# Tuning an antibody against tick salivary cystatin-L

The starting design is an antibody Fv whose loops rest across the strands and amino-terminal segment of salivary cystatin-L from Ixodes scapularis. All structures and changes in binding described here come from computation, not measurement.

Target: TGVFGGYSERANHQANPEFLNLAHYATSTWSAQQPGKTHFDTVAEVVKVETQVVAGTNYRLTLKVAESTCELTSTYNKDTCLPKADAAHRTCTTVVFENLQGDKSVSPFECEAA

Starting design: VH: QVQLQESGPGLVKPSETLSLTCTVSGFFDPGDEFHWVRQAPGKGLEWLGVIFFNGVPAYNTPFTSRLTISVDTSKNQFSLKLSSVTAADTAVYYCARMRFYGLDHWGQGTLVTVSS VL: EIVLTQSPDFQSVTPKEKVTITCRASQSVDTNLHWYQQKPDQSPKLLIKHASTLQSGIPSRFSGSGSGTDFTLTINSLEAEDAATYYCQQSSGDLYTFGQGTKLEIK

Co-folded model of the target and the binder:
């Protein structure tokens, strides 16, 4: 029932706001679970989006992320939780799996050193 | 750090089923792919198939009728069964992981010989 | 099926020289092309991922380039321990495939 394919890059990914929404979801969710964090991380840029069909969809995201102005005690909002002015931006890769029911799972981020 | 280790019989008779298990010492994350690759003596690498963390497998075309890959997440294991083997299936069998890019962790490989 | 063709199949090389190995895909794989080194009786080892990214722990004399269908692995100053067989591998198509391999030997 599932169809397998390798990853394909989404041309013109900036034109699809759902990819930005997905990036913010993954980044805020993952960062909130990391030991010692006091603030959500946020998305400074969606560098690349790749998709793979696997009885659902894997989204492999290449992102520039930075620590945001929003404390973990608040509610994350992609429009107000902006990068801190002097926060280092770092390039990270993650995979978000969306099953056929729309449930999402976020893999650990792997980031370059700042 | 993830480590992978193949196990299973080294000798299989023609027409029988080759069965191998790969034990994974790390977590199965949503983006993880677990692969089987083999290498016949003196030959190159041949991709056999993959299984994803959600239990969905995919197989290289020549093997679709004979190959089954499965996963048991409670044991951190994934397995290969290849039915109806012949001498052409003699090879070193590797399990390997791809997380983001490339097969970044490999088992040590196990030689399986198909012989009467 | 995406066929990967490496060139050359075999090369005898002198230490300290620059070595170039190419991989050509039968259709575009974007940058989903990876390079592996395999020494005798050992498992393959990932060298370059995603066309050009050096895997952690791999010496900087190794580099990769290319996108689409034409890719290159370069060893800028060959060392004796680089004698091995090198494989490219794509992860873009419906089925993953390896190139046929390039064997490097030391003169």
């Amino acid at each position: 029932t599932g169809v397998f394919g390798g990853y394909s890059e989404r041309a013109n990914h900036q034109a699809n706001p759902e990819f930005l929404n997905l990036a913010h979801y993954a980044t805020s969710t993952w960062s909130a679970q990391q030991p010692g964090k006091t603030h959500f991380d946020t998305v400074a840029e969606v560098v690349k989006v790749e998709t793979q069909v696997v009885a659902g969809t894997n989204y492999r995201l290449t992102l520039k992320v930075a620590e945001s102005t929003c404390e973990l005690t608040s509610t994350y909002n992609k429009d107000t939780c902006l990068p801190k002015a002097d926060a280092a931006h770092r390039t990270c890769t993650t995979v978000v799996f969306e099953n056929l029911q729309g449930d999402k799972s976020v893999s650990p981020f792997e980031c370059e050193a700042a | 750090q993830v480590q992978l280790q193949e196990s299973g019989p080294g000798l299989v008779k023609p027409s029988e089923t080759l069965s191998l298990t790969c034990t994974v010492s790390g977590f199965f994350d949503p983006g993880d792919e677990f692969h089987w690759v083999r290498q016949a003596p003196g030959k190159g690498l041949e991709w056999l198939g993959v299984i994803f963390f959600n239990g969905v497998p995919a197989y290289n075309t020549p093997f679709t009728s004979r190959l089954t890959i499965s996963v048991d997440t409670s044991k951190n294991q994934f397995s290969l069964k290849l039915s109806s083997v012949t001498a052409a299936d003699t090879a070193v069998y590797y399990c390997a992981r791809m997380r983001f890019y490339g097969l970044d962790h490999w088992g040590q490989g196990t030689l399986v010989t198909v012989s009467s | 099926e995406i066929v990967l063709t490496q060139s050359p199949d075999f090369q005898s090389v002198t230490p300290k020289e620059k070595v170039t190995i190419t991989c050509r895909a039968s259709q575009s794989v974007d940058t989903n092309l990876h390079w592996y080194q395999q020494k005798p009786d050992q498992s393959p080892k990932l060298l370059i991922k995603h066309a050009s990214t050096l895997q952690s722990g791999i010496p900087s004399r190794f580099s990769g380039s290319g996108s689409g269908t034409d890719f290159t692995l370069t060893i800028n100053s060959l060392e004796a321990e680089d004698a091995a067989t090198y494989y490219c591998q794509q992860s873009s198509g419906d089925l993953y495939t390896f190139g046929q391999g390039t064997k490097l030997e030391i003169k």

Numbering runs sequentially along each chain. Heavy F100 lies against target T93, T94, V95 and E110, and its backbone hydrogen-bonds to target R60. Heavy CDR-H1 reaches target Q52, S105, S107 and P108, while CDR-H2 covers the hydrophobic F4, V54 and F97. Light CDR-L3 hydrogen-bonds to the target backbone at G6 and Y7.

## Heavy G31→T with light H50→W/S92→I/G93→T

What happens when four side chains grow? The result is a large predicted loss. Heavy G31 and light S92 and G93 originally hydrogen-bond to target S107, Y7 and G6, respectively, and light H50 touches target K48. Replacing glycines may strain the loops, but the variant cannot be placed reliably enough to tell.

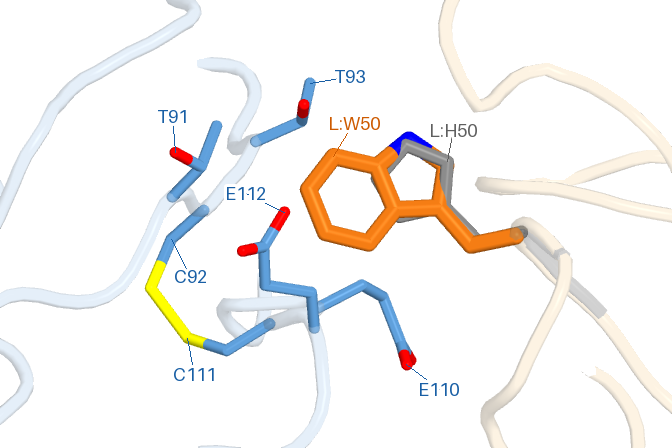
Light H50→W near target T91, C92, T93, E110, C111 and E112, with the old binder overlaid on the new pose (old side chain gray, new orange, target blue). Each close-up shows one of several predicted models, with close polar atoms joined by dashes; the text follows the consensus of the predictions, so the two can differ.

## Heavy P30→H/F52→Q/F100→E with light S91→T

Does a more polar surface suit this target? The calculation strongly disfavors this one, leaving its pose uncertain. Heavy F52 loses the ring that covers target F4, Q52 and V54, and glutamate at heavy 100 might repel target E110.

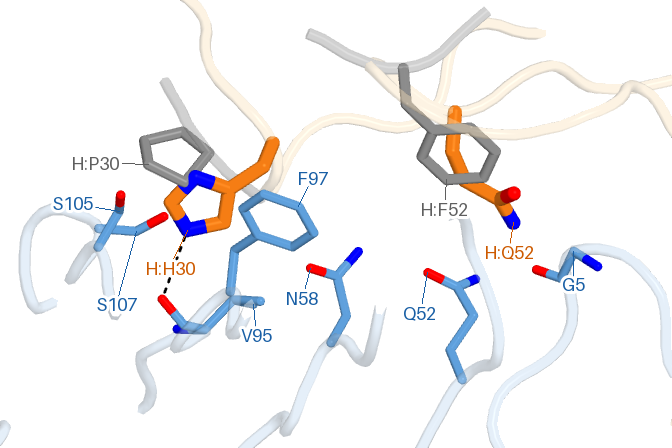
Heavy P30→H/F52→Q with target G5, Q52, N58, V95, F97, S105 and S107.

## Heavy P30→V/F100→S with light S92→Y/D94→G

Can CDR-H3 give up a ring while CDR-L3 gains one? Predicted binding falls steeply. Serine offers little of the surface that heavy F100 lays on the target strand, though without a dependable structure no substitution can be singled out.

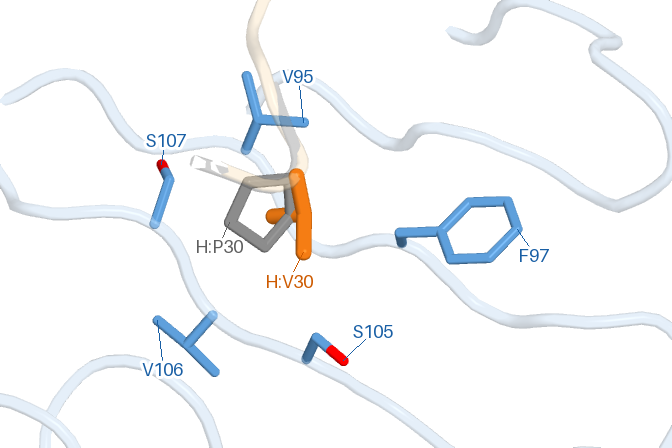
Heavy P30→V with target V95, F97 and S105 to S107.

## Heavy F100→A with light S92→W

How does a similar exchange fare with alanine and tryptophan? It too is heavily disfavored, so the starting design remains the current lead. Lost packing around target V95 or crowding near Y7 could contribute, but the new contacts are unresolved.

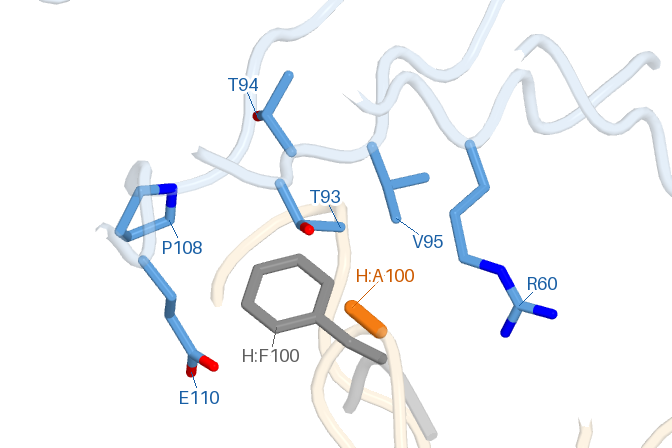
Heavy F100→A with target R60, T93 to V95, P108 and E110.

## Heavy P30→L with light D30→T/S91→L

What comes of adding two leucines and removing an acid? This trial gives a predicted gain and becomes the current lead. Heavy L30 touches target V106 as well as S105 and S107. Light T30 makes no lasting contact, but removing the negative charge near target E9 plausibly relieves repulsion.

Light L91 gives up a backbone hydrogen bond to target Y7, and the bonds from heavy G31 to target S107 and light T31 to target K48 also go. Heavy Y101 gains one to target E50. Credit belongs to the set as a whole.

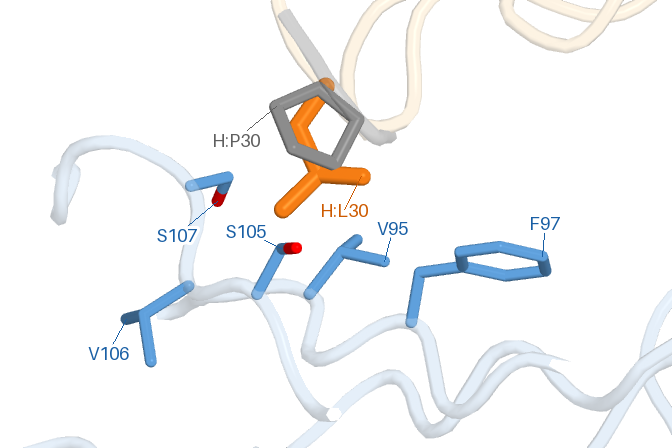
Heavy P30→L with target V95, F97 and S105 to S107.

## Heavy L30→P/A58→F with light N32→Y

What if proline returns alongside two new rings? A predicted loss follows. Heavy F58 reaches target V3 as well as F4, while heavy P30 keeps only target S105. Light Y32 trades a hydrogen bond to target R60 for one to E50 and rests on Y7. Light G93 and Y96 lose their bonds to target G6 and Q52, which may outweigh the added packing.

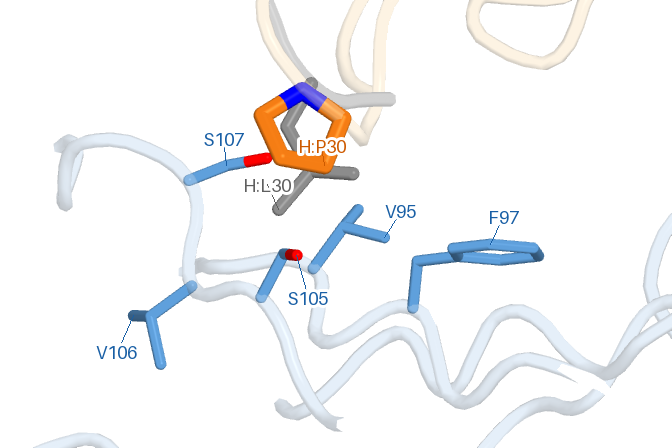
Heavy L30→P with target V95, F97 and S105 to S107.

## Heavy L30→P/F100→I with light N32→Y

How do that proline and tyrosine combine with isoleucine in CDR-H3? The set is strongly disfavored. In the current lead, heavy F100 and light N32 both hydrogen-bond to target R60. Altering both may unsettle that region, but no trustworthy pose shows it.

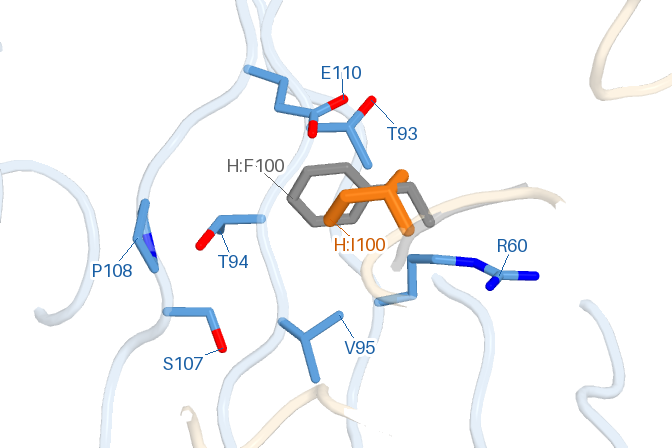
Heavy F100→I with target R60, T93 to V95, S107, P108 and E110.

## Heavy L30→I/E33→N/F100→I with light S92→K

Do two isoleucines and a more positive charge help? They bring a large predicted loss and no settled placement. Asparagine may be too short to keep heavy E33's hydrogen bond to target Q52, and lysine adds charge where light S92 only grazes target G6 and Y7.

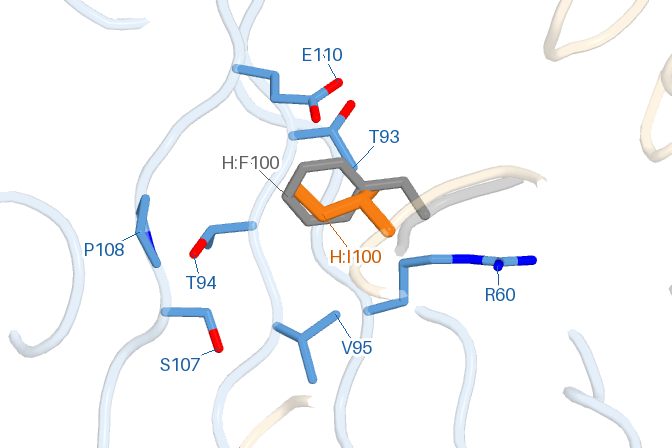
Heavy F100→I beside target R60, T93 to V95, S107, P108 and E110.

## Heavy D29→F with light D94→G

What does replacing two aspartates do? Predicted binding is essentially unchanged, and the current lead stays. Heavy F29 settles on target P108, where aspartate has no stable contact, and light 94 remains peripheral. Light Y96 gains a hydrogen bond to target G5, but light N32 and G93 lose theirs to target R60 and G6, so the effects may cancel.

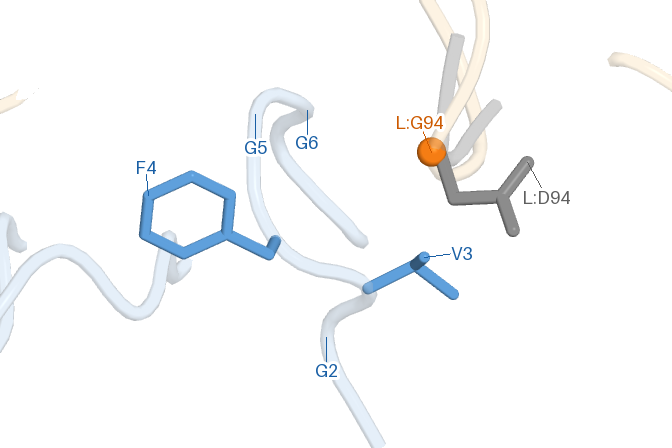
Light D94→G with target G2 to G6.

## Heavy F100→V with light D94→G/Y96→W

Can a smaller CDR-H3 residue pair with a larger CDR-L3 ring? The calculation disfavors this by a wide margin. Tryptophan lacks the hydroxyl with which light Y96 bonds to target Q52, and valine shortens the reach of heavy 100. With the pose in doubt, either explanation is tentative.

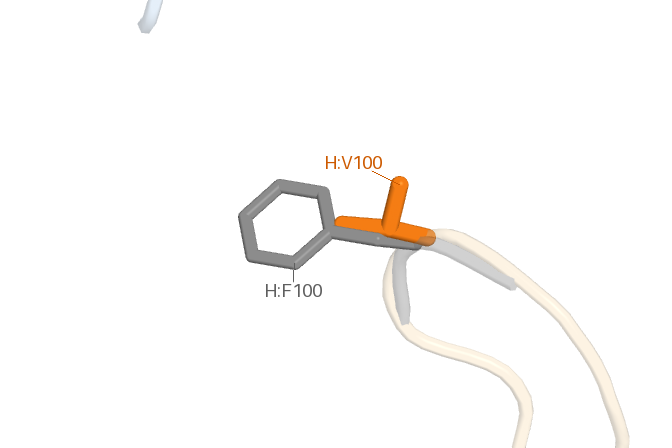
Heavy F100→V, with the old binder overlaid on the new pose and no target residue near enough to draw.

## Heavy L30→V/E33→Q/F100→V with light Y96→W

Does that valine and tryptophan pair behave differently when CDR-H1 also changes? Again the predicted loss is large and the structure unreliable. Heavy E33 and light Y96 both hydrogen-bond to target Q52 in the current lead, so replacing them may leave its amide poorly partnered.

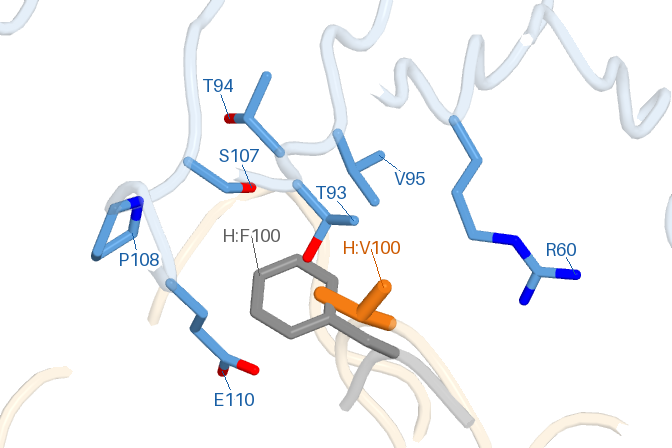
Heavy F100→V with target R60, T93 to V95, S107, P108 and E110.

## Heavy L30→P with light N32→Y

What do proline and tyrosine do by themselves? The pair is disfavored. Heavy P30 keeps leucine's contacts, while light Y32 leaves target R60 to bond with E50 and the E9 backbone. Heavy E33 and F52 lose hold of target Q52, and light G93 of target G6, suggesting that the bulky tyrosine shifts the interface.

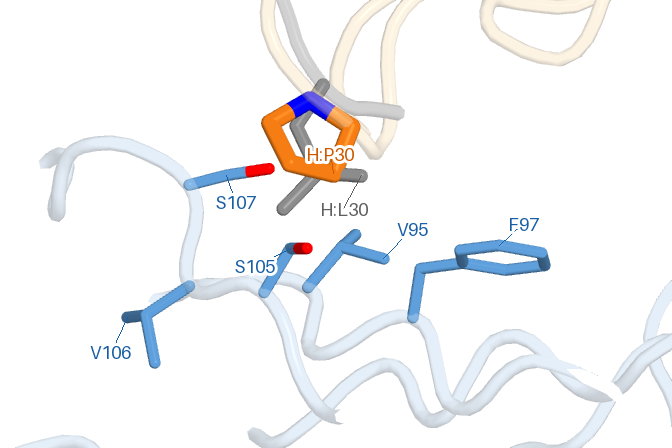
Heavy L30→P beside target V95, F97 and S105 to S107.

## Heavy L30→P with light L91→S/D94→W

How do two reversions fare with a new tryptophan? They yield a predicted loss. Light W94 lies on target V3 and F4, where aspartate hardly reaches, and heavy P30 exchanges target V106 for F97. Light S91 does not recover its original bond to target Y7, and the loss of light-chain bonds to target G6 and Q52 may account for the decline.

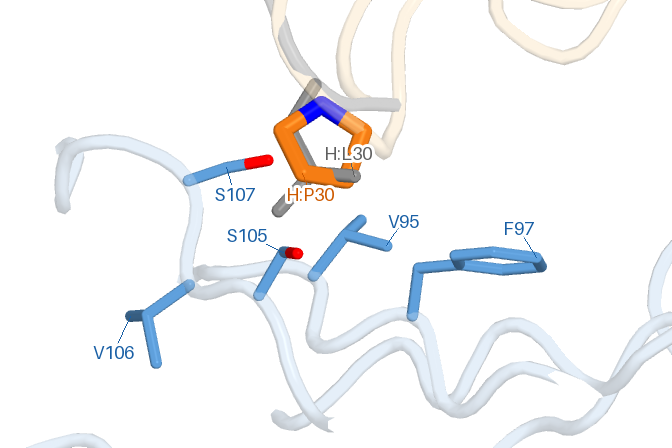
Heavy L30→P near target V95, F97 and S105 to S107.

## Heavy L30→P/F100→L with light D94→W

What if leucine in CDR-H3 joins the proline and tryptophan? Modelled binding drops sharply. Leucine is hydrophobic but may fit target T93 to V95 differently from a flat ring. No credible pose emerges to explain the result.

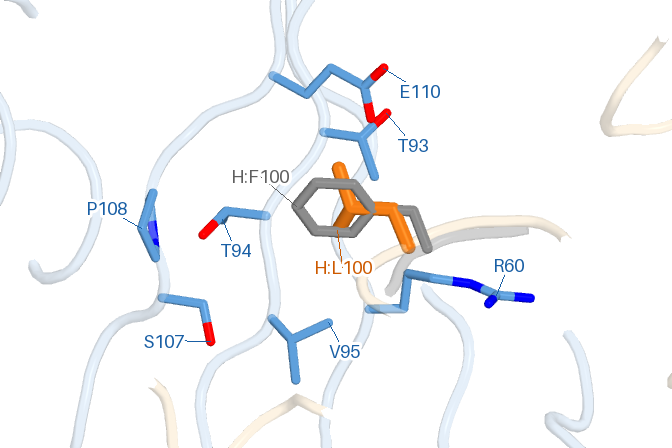
Heavy F100→L with target R60, T93 to V95, S107, P108 and E110.

## Heavy D29→F/A58→F/F100→I with light D94→G

How do these four familiar substitutions behave together? They are favored by the calculation and form the new current lead. Heavy F29 gains packing on target S107 and P108, heavy F58 replaces a methyl group with a ring against target F4, and light G94 only brushes the target.

Heavy I100 releases target T94 and V95 but keeps T93, E110 and the backbone bond to R60. Nearby, heavy R99 meets target P108, and heavy Y101 trades its bond to target E50 for packing on T93. Since the same isoleucine appears in two large predicted losses, its effect seems to depend on the accompanying substitutions.

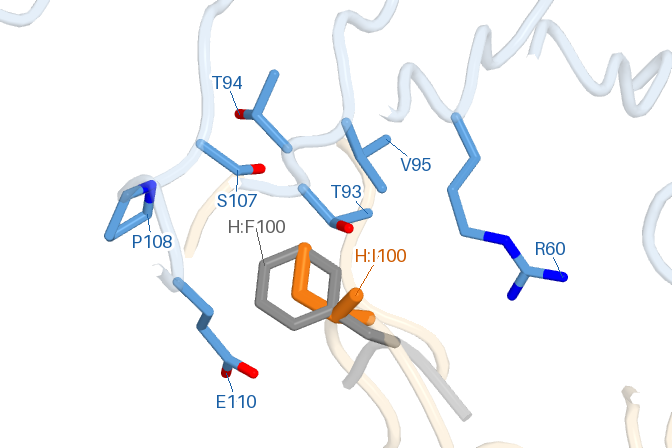
Heavy F100→I among target R60, T93 to V95, S107, P108 and E110.

## Heavy L30→P/P57→T

What happens when CDR-H1 regains a proline and CDR-H2 loses one? The outcome is a predicted gain, and both substitutions are kept. Heavy P30 touches target F97 and S105 just as leucine does, heavy 57 has no persistent contact either way, and heavy V56 leaves target V54. These contacts do not explain the gain, though altered loop flexibility might.

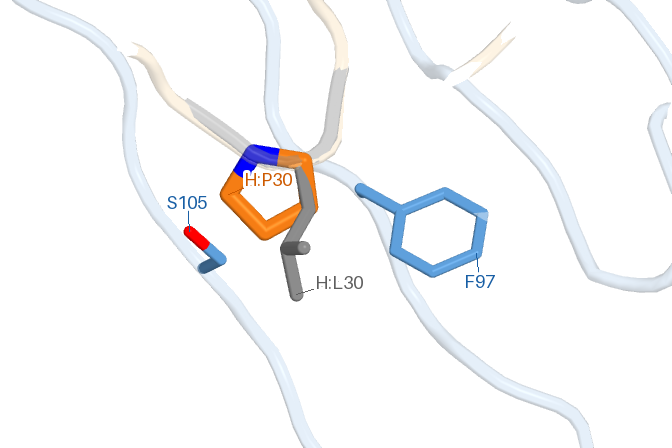
Heavy L30→P with target F97 and S105.

## What the target wants

The best design is strongly favored over the start, with a confidently predicted interface. It carries heavy D29→F/P57→T/A58→F/F100→I and light D30→T/S91→L/D94→G.

Final design: VH: QVQLQESGPGLVKPSETLSLTCTVSGFFFPGDEFHWVRQAPGKGLEWLGVIFFNGVTFYNTPFTSRLTISVDTSKNQFSLKLSSVTAADTAVYYCARMRIYGLDHWGQGTLVTVSS VL: EIVLTQSPDFQSVTPKEKVTITCRASQSVTTNLHWYQQKPDQSPKLLIKHASTLQSGIPSRFSGSGSGTDFTLTINSLEAEDAATYYCQQLSGGLYTFGQGTKLEIK

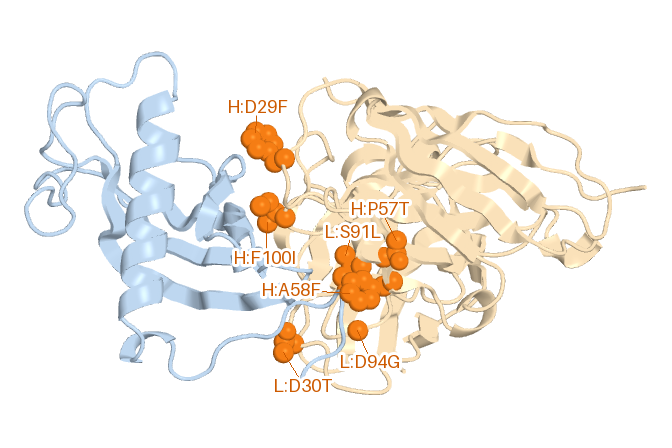
The final complex, with the target pale blue, the binder pale orange and side chains that differ from the start as orange spheres.

The predictions favor an interface carried mainly by the heavy chain. Nonpolar rings suit its edges: heavy F29 on target S107 and P108, heavy P30 on target F97 and S105, and heavy F52 and F58 around target V54 and F4. At the center they favor a sizable hydrophobic residue at heavy 100, phenylalanine or, in a suitable setting, isoleucine, with heavy Y101 beside it over target R60 and T93. Polar anchors join heavy E33 to target Q52, heavy N54 to the target V54 backbone, and light K49 to target E110.

The calculations disfavor every tested combination with a small or polar residue, or leucine, at heavy 100, as well as those that replace partners of target Q52 or add bulk at light 32 or 92. They also lean toward a neutral residue near target E9. Because the substitutions come in groups, each preference is best read as a prediction about a combination.